# Tuning a minibinder against a HigA antidote protein

The target is an addiction module antidote protein of the HigA family, the antitoxin partner in a bacterial toxin–antitoxin pair.

Target sequence: MTDFTTFETPAPHPGEHLREDYLPDYGLTAGALARAMGLKDRTRIERLIREKQPVTADTALRLARVFGTSADFWINLQTTHDLSKAAIAARDDLAKIQPLAPR

The site combines the target's N-terminal stretch, a helical patch rich in acidic residues, and nearby aromatic and aliphatic side chains. An 88-residue minibinder meets it mainly through its own helices 2 and 4.

Starting binder: MATVAELFEEIRELWEKAKSDKKKRYAARKRIKRILRQAVTREQKLELVERLVESEDLLLKIFVGVIMGAVFGAQEFSELVQEALARQ

Modelled complex:
Amino acid sequence: MTDFTTFETPAPHPGEHLREDYLPDYGLTAGALARAMGLKDRTRIERLIREKQPVTADTALRLARVFGTSADFWINLQTTHDLSKAAIAARDDLAKIQPLAPR
Amino acid sequence: MATVAELFEEIRELWEKAKSDKKKRYAARKRIKRILRQAVTREQKLELVERLVESEDLLLKIFVGVIMGAVFGAQEFSELVQEALARQ
């Protein structure tokens, strides 16, 4: 079980990995990736690699087909980023919350 | 020539110094990829993946694991992870 309250820094946004790891090692531009994913234009990928939008379910499914990963791989990167970031930002407030017991 | 253990320790040190700073991660990523590309045989790659899955540092596992997937290829990396877990 991952305890996101122990994170000292957010896990990277999946756009960082796409921009820095996958595009370069596959020799792809954002436009080429968008075409391989069956997208109308490169805007979605450009916003993703600038970390201006999240990986959605549709995007995860398309990335999975292109790169041969599971869709969950991309969704989990996004979820881990969101949770680690939120946990760091709210650490003191979260520490004050006590669990409730069922009756 | 460095051993797999020495290569993995260098990767861990690069991550530790860079993990909180996106600009430092950019430079560390390039060096980590250069190290990973020294693993030319499947057995060398498997030994690196074994050390990755044994690590207790979750952020290291995520960051380096994603990079391994890009460098080795997602299918080969997945197969190596399955084999490494089976050996535990």

Every structure and binding verdict here comes from computation, not experiment. Each mutant edits the incumbent, the best binder so far, and is judged against it.

## The helix 2 and helix 4 faces

What happens with K22D and R29E?

Predicted binding is greatly reduced. In binder helix 2, K22 pairs with target E51, and R29 with target E16 and D21. The mutant cannot be placed reliably, so its contacts are unknown, but an acid at position 29 would probably be repelled.

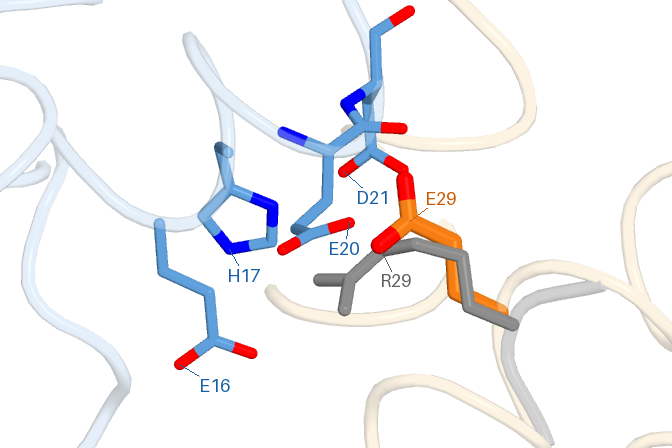
R29E, overlaid on the earlier pose near target E16, E20 and D21, with the old side chain gray, the new one orange and target residues blue. The close-ups each come from a single predicted structure, whose polar contacts are dashed; the text goes by what most predictions agree on, which may be fewer bonds.

How do L59F and G69I fare?

They are predicted to impair binding. In helix 4, phenylalanine keeps the leucine's contacts with target F7 and A11 and adds T80 and S84, while isoleucine reaches target Y22 and F73. Binder L58 loses target F7, but the mostly enlarged interface offers no clear explanation.

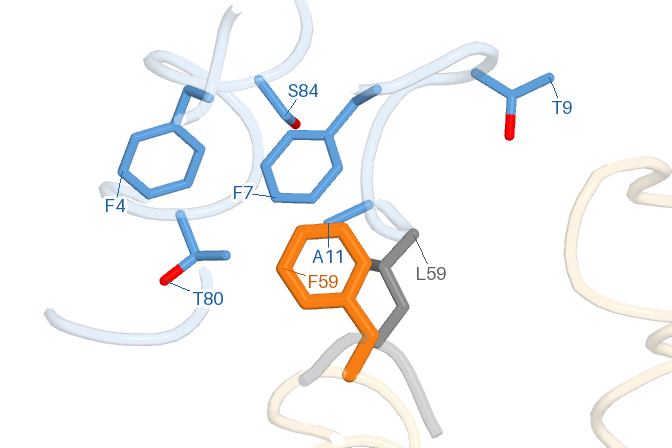
L59F near target F7, A11, T80 and S84.

What follows from K33R, L59W, V66H and I67N?

The mutant is inferior by the score. Binder V66 nestles among target H17, Y22, F73 and L77, whereas histidine touches only D21 and Y22, perhaps fitting this largely nonpolar pocket poorly. The pose shifts, and R33 keeps the salt bridge to target D25 but not D21. W59 gains contacts, and N67 has no stable partner.

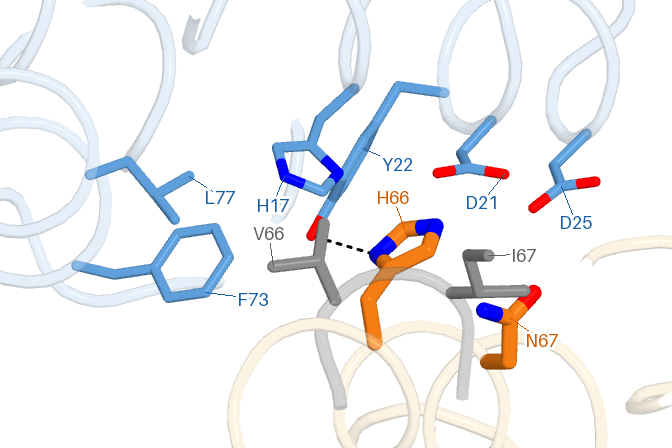
V66H and I67N near target H17, D21, Y22 and F73.

What about S20A, R29S, F63Y and V66A?

This set is expected to reduce affinity. Serine gives up R29's salt bridges, and alanine no longer reaches target F73 or L77. Either loss could outweigh Y63's added contact with target P12. A20, in a binder loop, stays peripheral.

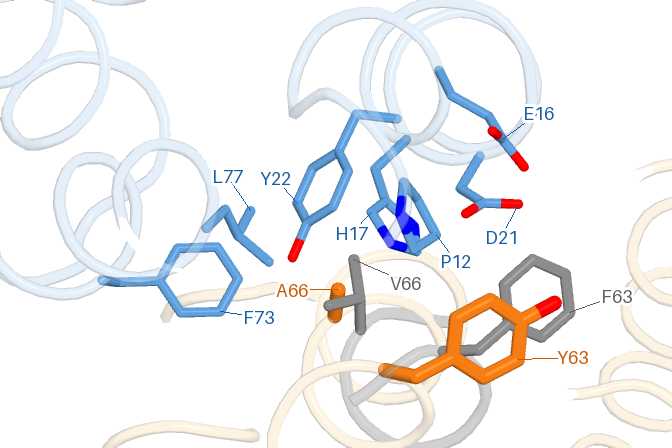
V66A and F63Y near target P12, H17, Y22 and F73.

## The acidic patch and its surroundings

What do K19L and K33H do?

They are predicted to be very damaging. Position 19, in helix 1, only grazes target T9 either way. Binder K33, however, bridges target D21 and D25 and hydrogen-bonds to the E20 backbone. The shorter, mostly neutral histidine does neither, making it the likelier cause.

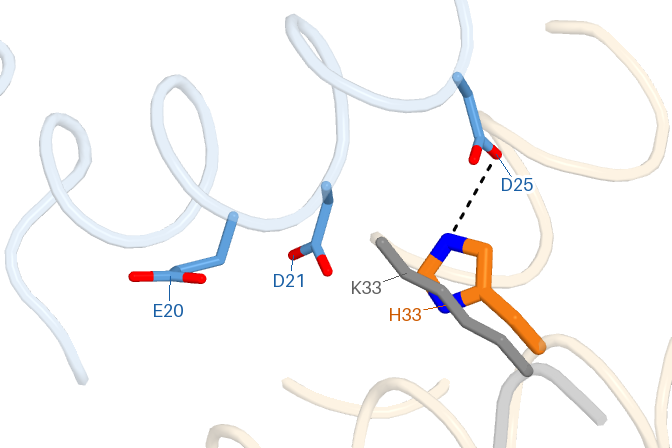
K33H near target E20, D21 and D25.

How do S20G and V71I compare?

They are predicted to improve binding, and the mutant becomes the incumbent. Before and after, position 20 just brushes target T9 and position 71, in helix 4, brushes target D25. Binder A74 gains target T69, but the contacts leave the benefit largely unexplained.

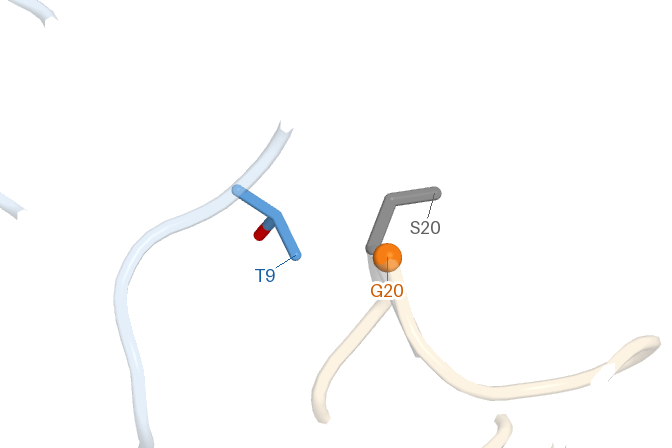
S20G near target T9.

What comes of L58N and A70W?

Predicted binding is sharply reduced. Asparagine loses the leucine's contact with target T2. Binder A70 lies against target D21 and Y22, while tryptophan spreads across Y22, D25 and Y26. Binder R37 loses its bridge to D25 and K33 its backbone hydrogen bond, suggesting that the ring crowds its neighbors.

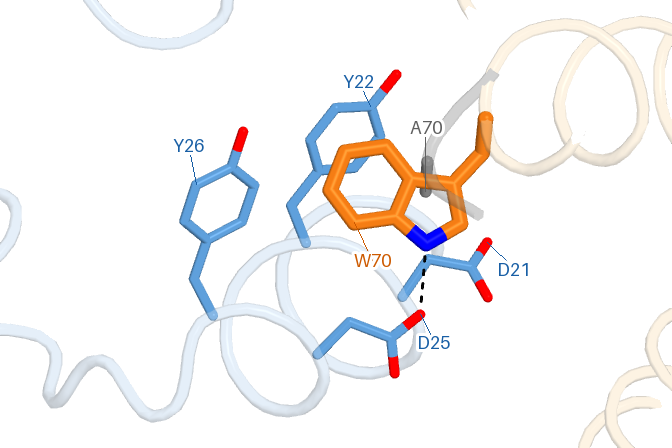
A70W near target D21, Y22, D25 and Y26.

What is the effect of K19E, R25H, R37K and L59F?

The mutant is far inferior by the score. In helix 2, H25 loses the arginine's salt bridge to target E16, and K37 loses the one to target D25. E19 also sits near the like-charged target E8. These electrostatic costs plausibly outweigh F59's added contacts with target P10 and P12.

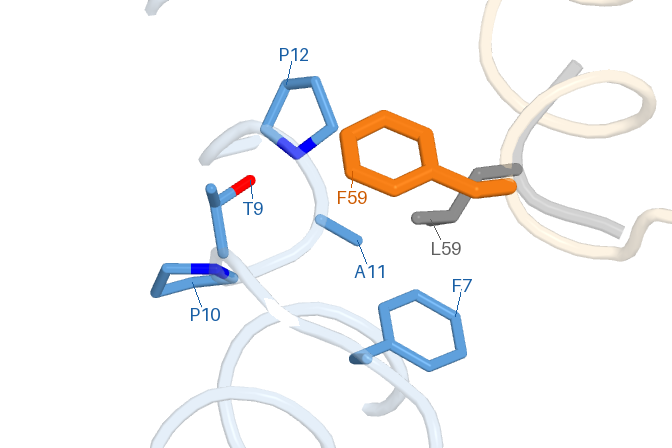
L59F near target F7, P10, A11 and P12.

And K19E, R25W, K33N and A70S?

Together they are predicted to impair binding severely. W25 still rests on target P12, but neither it nor N33 can form the old salt bridges. E19 has no lasting contact. A new hydrogen bond from S70 to target D25 apparently cannot compensate.

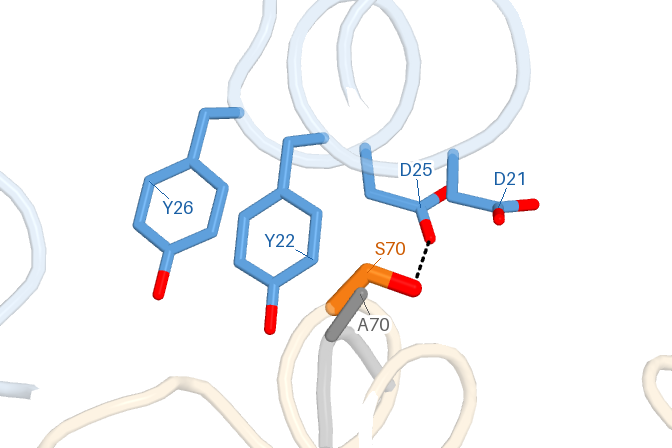
A70S near target D21, Y22 and D25.

## Around binder positions 25, 29 and 70

Where do R29K and I67L lead?

Affinity is expected to fall steeply. Lysine bridges target E16, E20 and D21 but loses the arginine's packing against E20, and L67 settles against D21. Binder F63 loses target H17, and A70 loses target D21. Charge alone may not replace arginine's broad, flat tip, though the leucine could also be responsible.

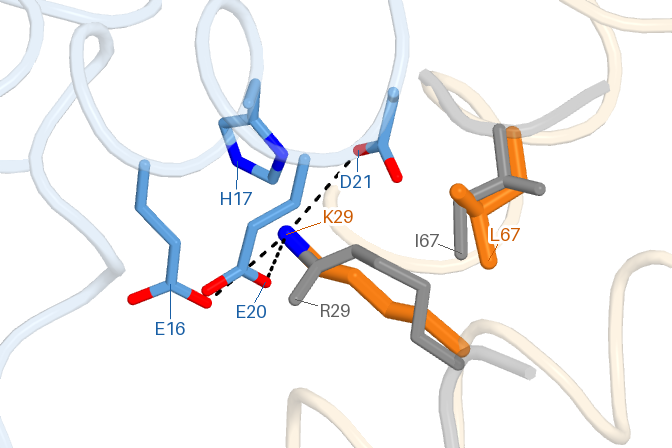
R29K and I67L near target E16, E20 and D21.

What do R25M and A70V bring?

They are predicted to be damaging. Methionine holds neither of R25's partners, target P12 and E16, while valine extends position 70's contacts to target D25. Binder K22 also loses target E51, and F63 loses target H17. The missing salt bridges are a plausible cause.

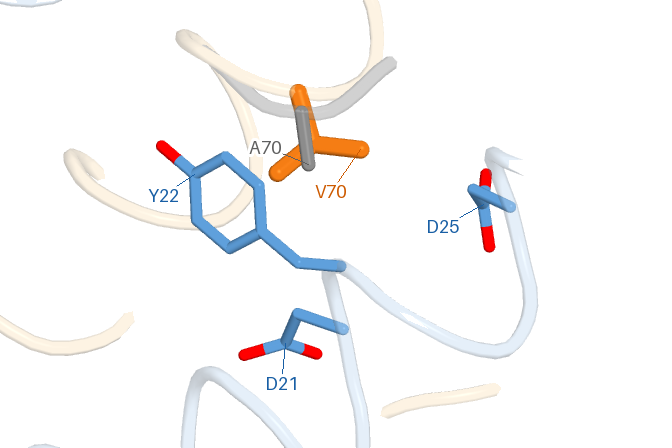
A70V near target D21, Y22 and D25.

How do G20S, K22E, R25Y and R29K perform?

Predicted binding is much reduced. S20 remains marginal, E22 drops the bridge to target E51, and Y25 replaces the bridge to target E16 with a hydrogen bond. K29 keeps its bridges but again loses packing on target E20, and binder K33 loses its bridge to target D25. Weaker charge pairing probably contributes.

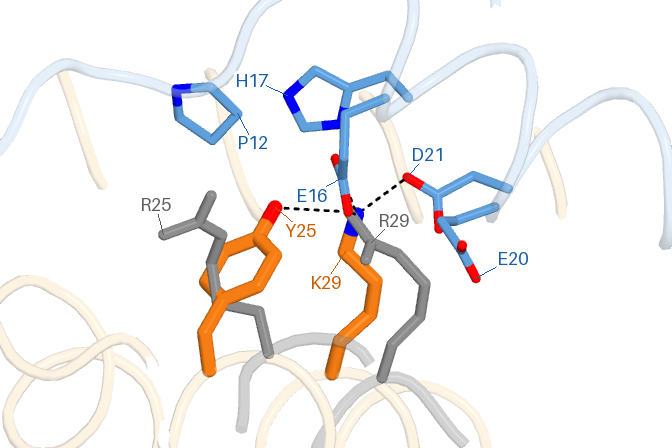
R29K and R25Y near target P12, E16, E20 and D21.

## The target's N-terminal stretch and central patch

What results from L59Y, A70M, I71L and Q75K?

They are predicted to be tolerated, scoring about level with the incumbent, which stays. Y59 adds hydrogen bonds to the target backbone at T9 and A11, M70 reaches target D25, and positions 71 and 75 make little or no contact. Binder F63 loses target H17, so gains and losses may cancel. Flexible methionine suggests that position 70 need not be tiny.

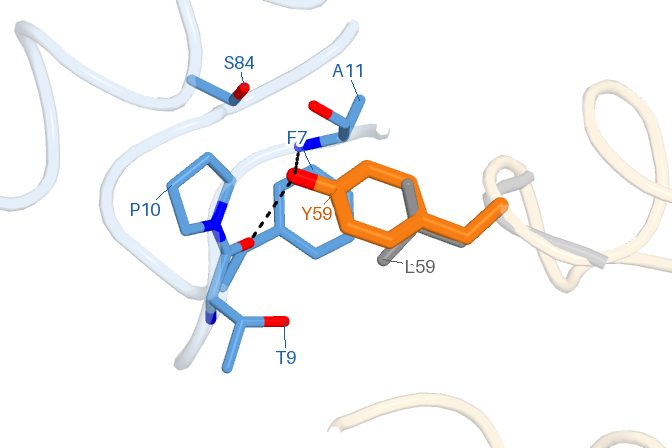
L59Y near target F7, T9, P10 and A11.

What happens with E16N, L58F, L59Q and V66T?

This combination is expected to enhance affinity and becomes the incumbent. F58 adds target T80 to the leucine's partners, T2 and F7. Q59 keeps target F7 but releases A11, and binder position 16 remains out of steady contact. Threonine, shaped like valine, retains target H17, F73 and L77, and a backbone hydrogen bond now links it to Y22. Binder A70 and A74 gain similar bonds to target Y22 and Y26. Helix 4 may sit more snugly, though no single edit can take the credit.

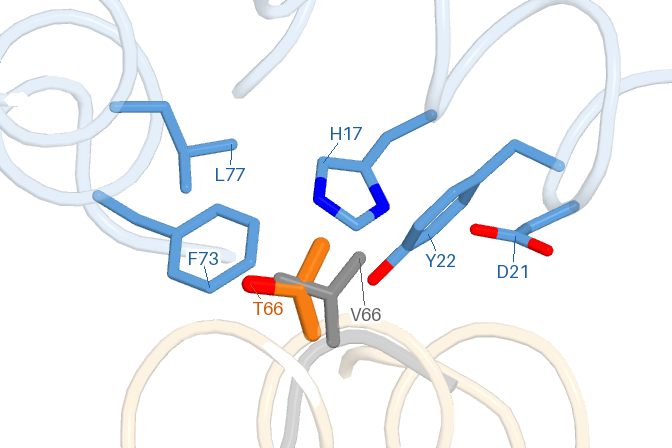
V66T near target H17, Y22, F73 and L77.

How do Q59V and A70W turn out?

The mutant is greatly inferior by the score. Valine regains target A11, and tryptophan again covers target Y22, D25 and Y26. The backbone hydrogen bonds at binder positions 66, 70 and 74 vanish, and T66 loses target L77. As before, the rigid ring seems to disturb its surroundings.

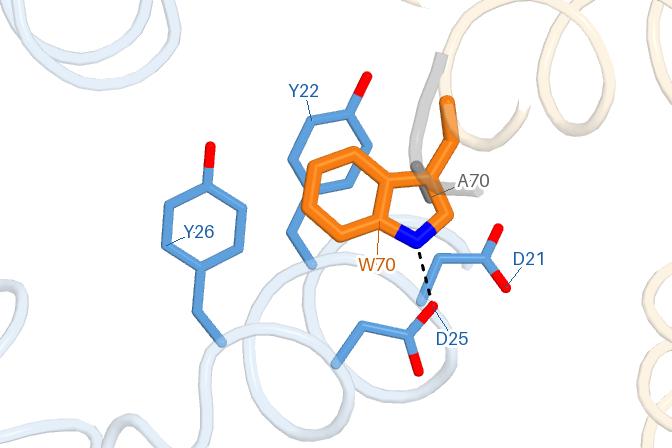
A70W near target Y22, D25 and Y26.

What about R25A and R29L?

They are predicted to impair binding drastically, and no trustworthy pose emerges. Both arginines pair with target E16, and R29 also with D21. Nonpolar replacements cannot do so, which probably removes an anchor.

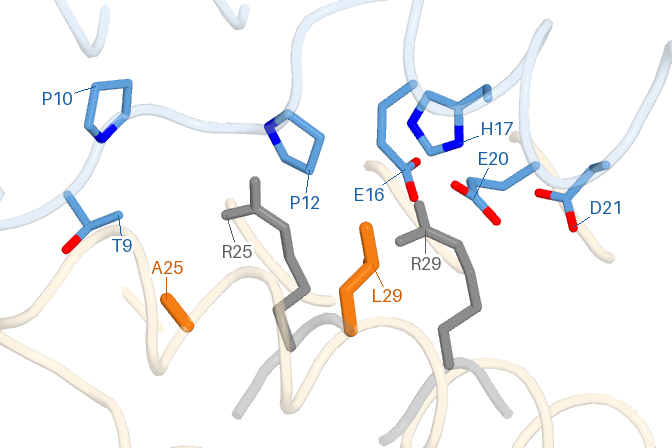
R29L and R25A near target P12, E16, E20 and D21.

## What this target wants

The best design carries S20G, V71I, E16N, L58F, L59Q and V66T. Its modelled interface is confident, and its predicted binding is far better than that of the starting design.

Final binder: MATVAELFEEIRELWNKAKGDKKKRYAARKRIKRILRQAVTREQKLELVERLVESEDFQLKIFVGTIMGAIFGAQEFSELVQEALARQ

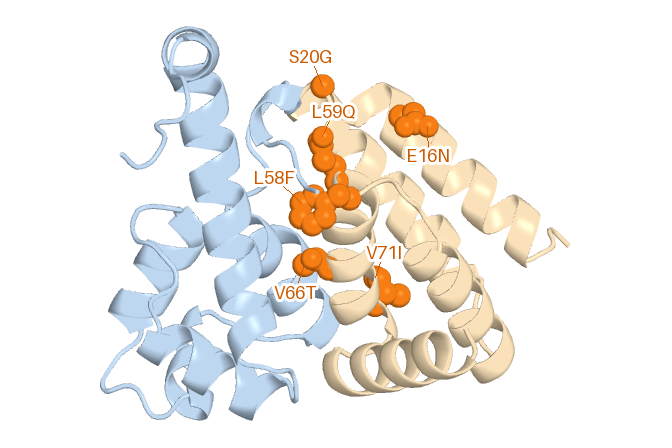
The final complex, with the target pale blue, the binder pale orange and side chains changed from the start as orange spheres.

The predictions favor long, positive side chains along binder helix 2: R25, R29, K33 and R37, facing target E16, E20, D21 and D25. Every mutant that alters one scores lower, even with the charge preserved, although each also carries other edits.

On helix 4, they favor a large hydrophobic residue at 58 against target T2, F7 and T80, and phenylalanine at 63 against target P12 and H17. Position 66 seems to suit a compact, branched side chain, valine or threonine, among target H17, F73 and L77. Alanine at 70 sits well beside target Y22, and methionine appears acceptable there. Position 59 can be polar, and enlarging it brings no evident gain.

The predictions argue against neutralizing or reversing helix 2's positive charges, placing histidine or alanine at 66, or putting tryptophan at 70. They also warn against gaining new contacts at the expense of established salt bridges and backbone hydrogen bonds.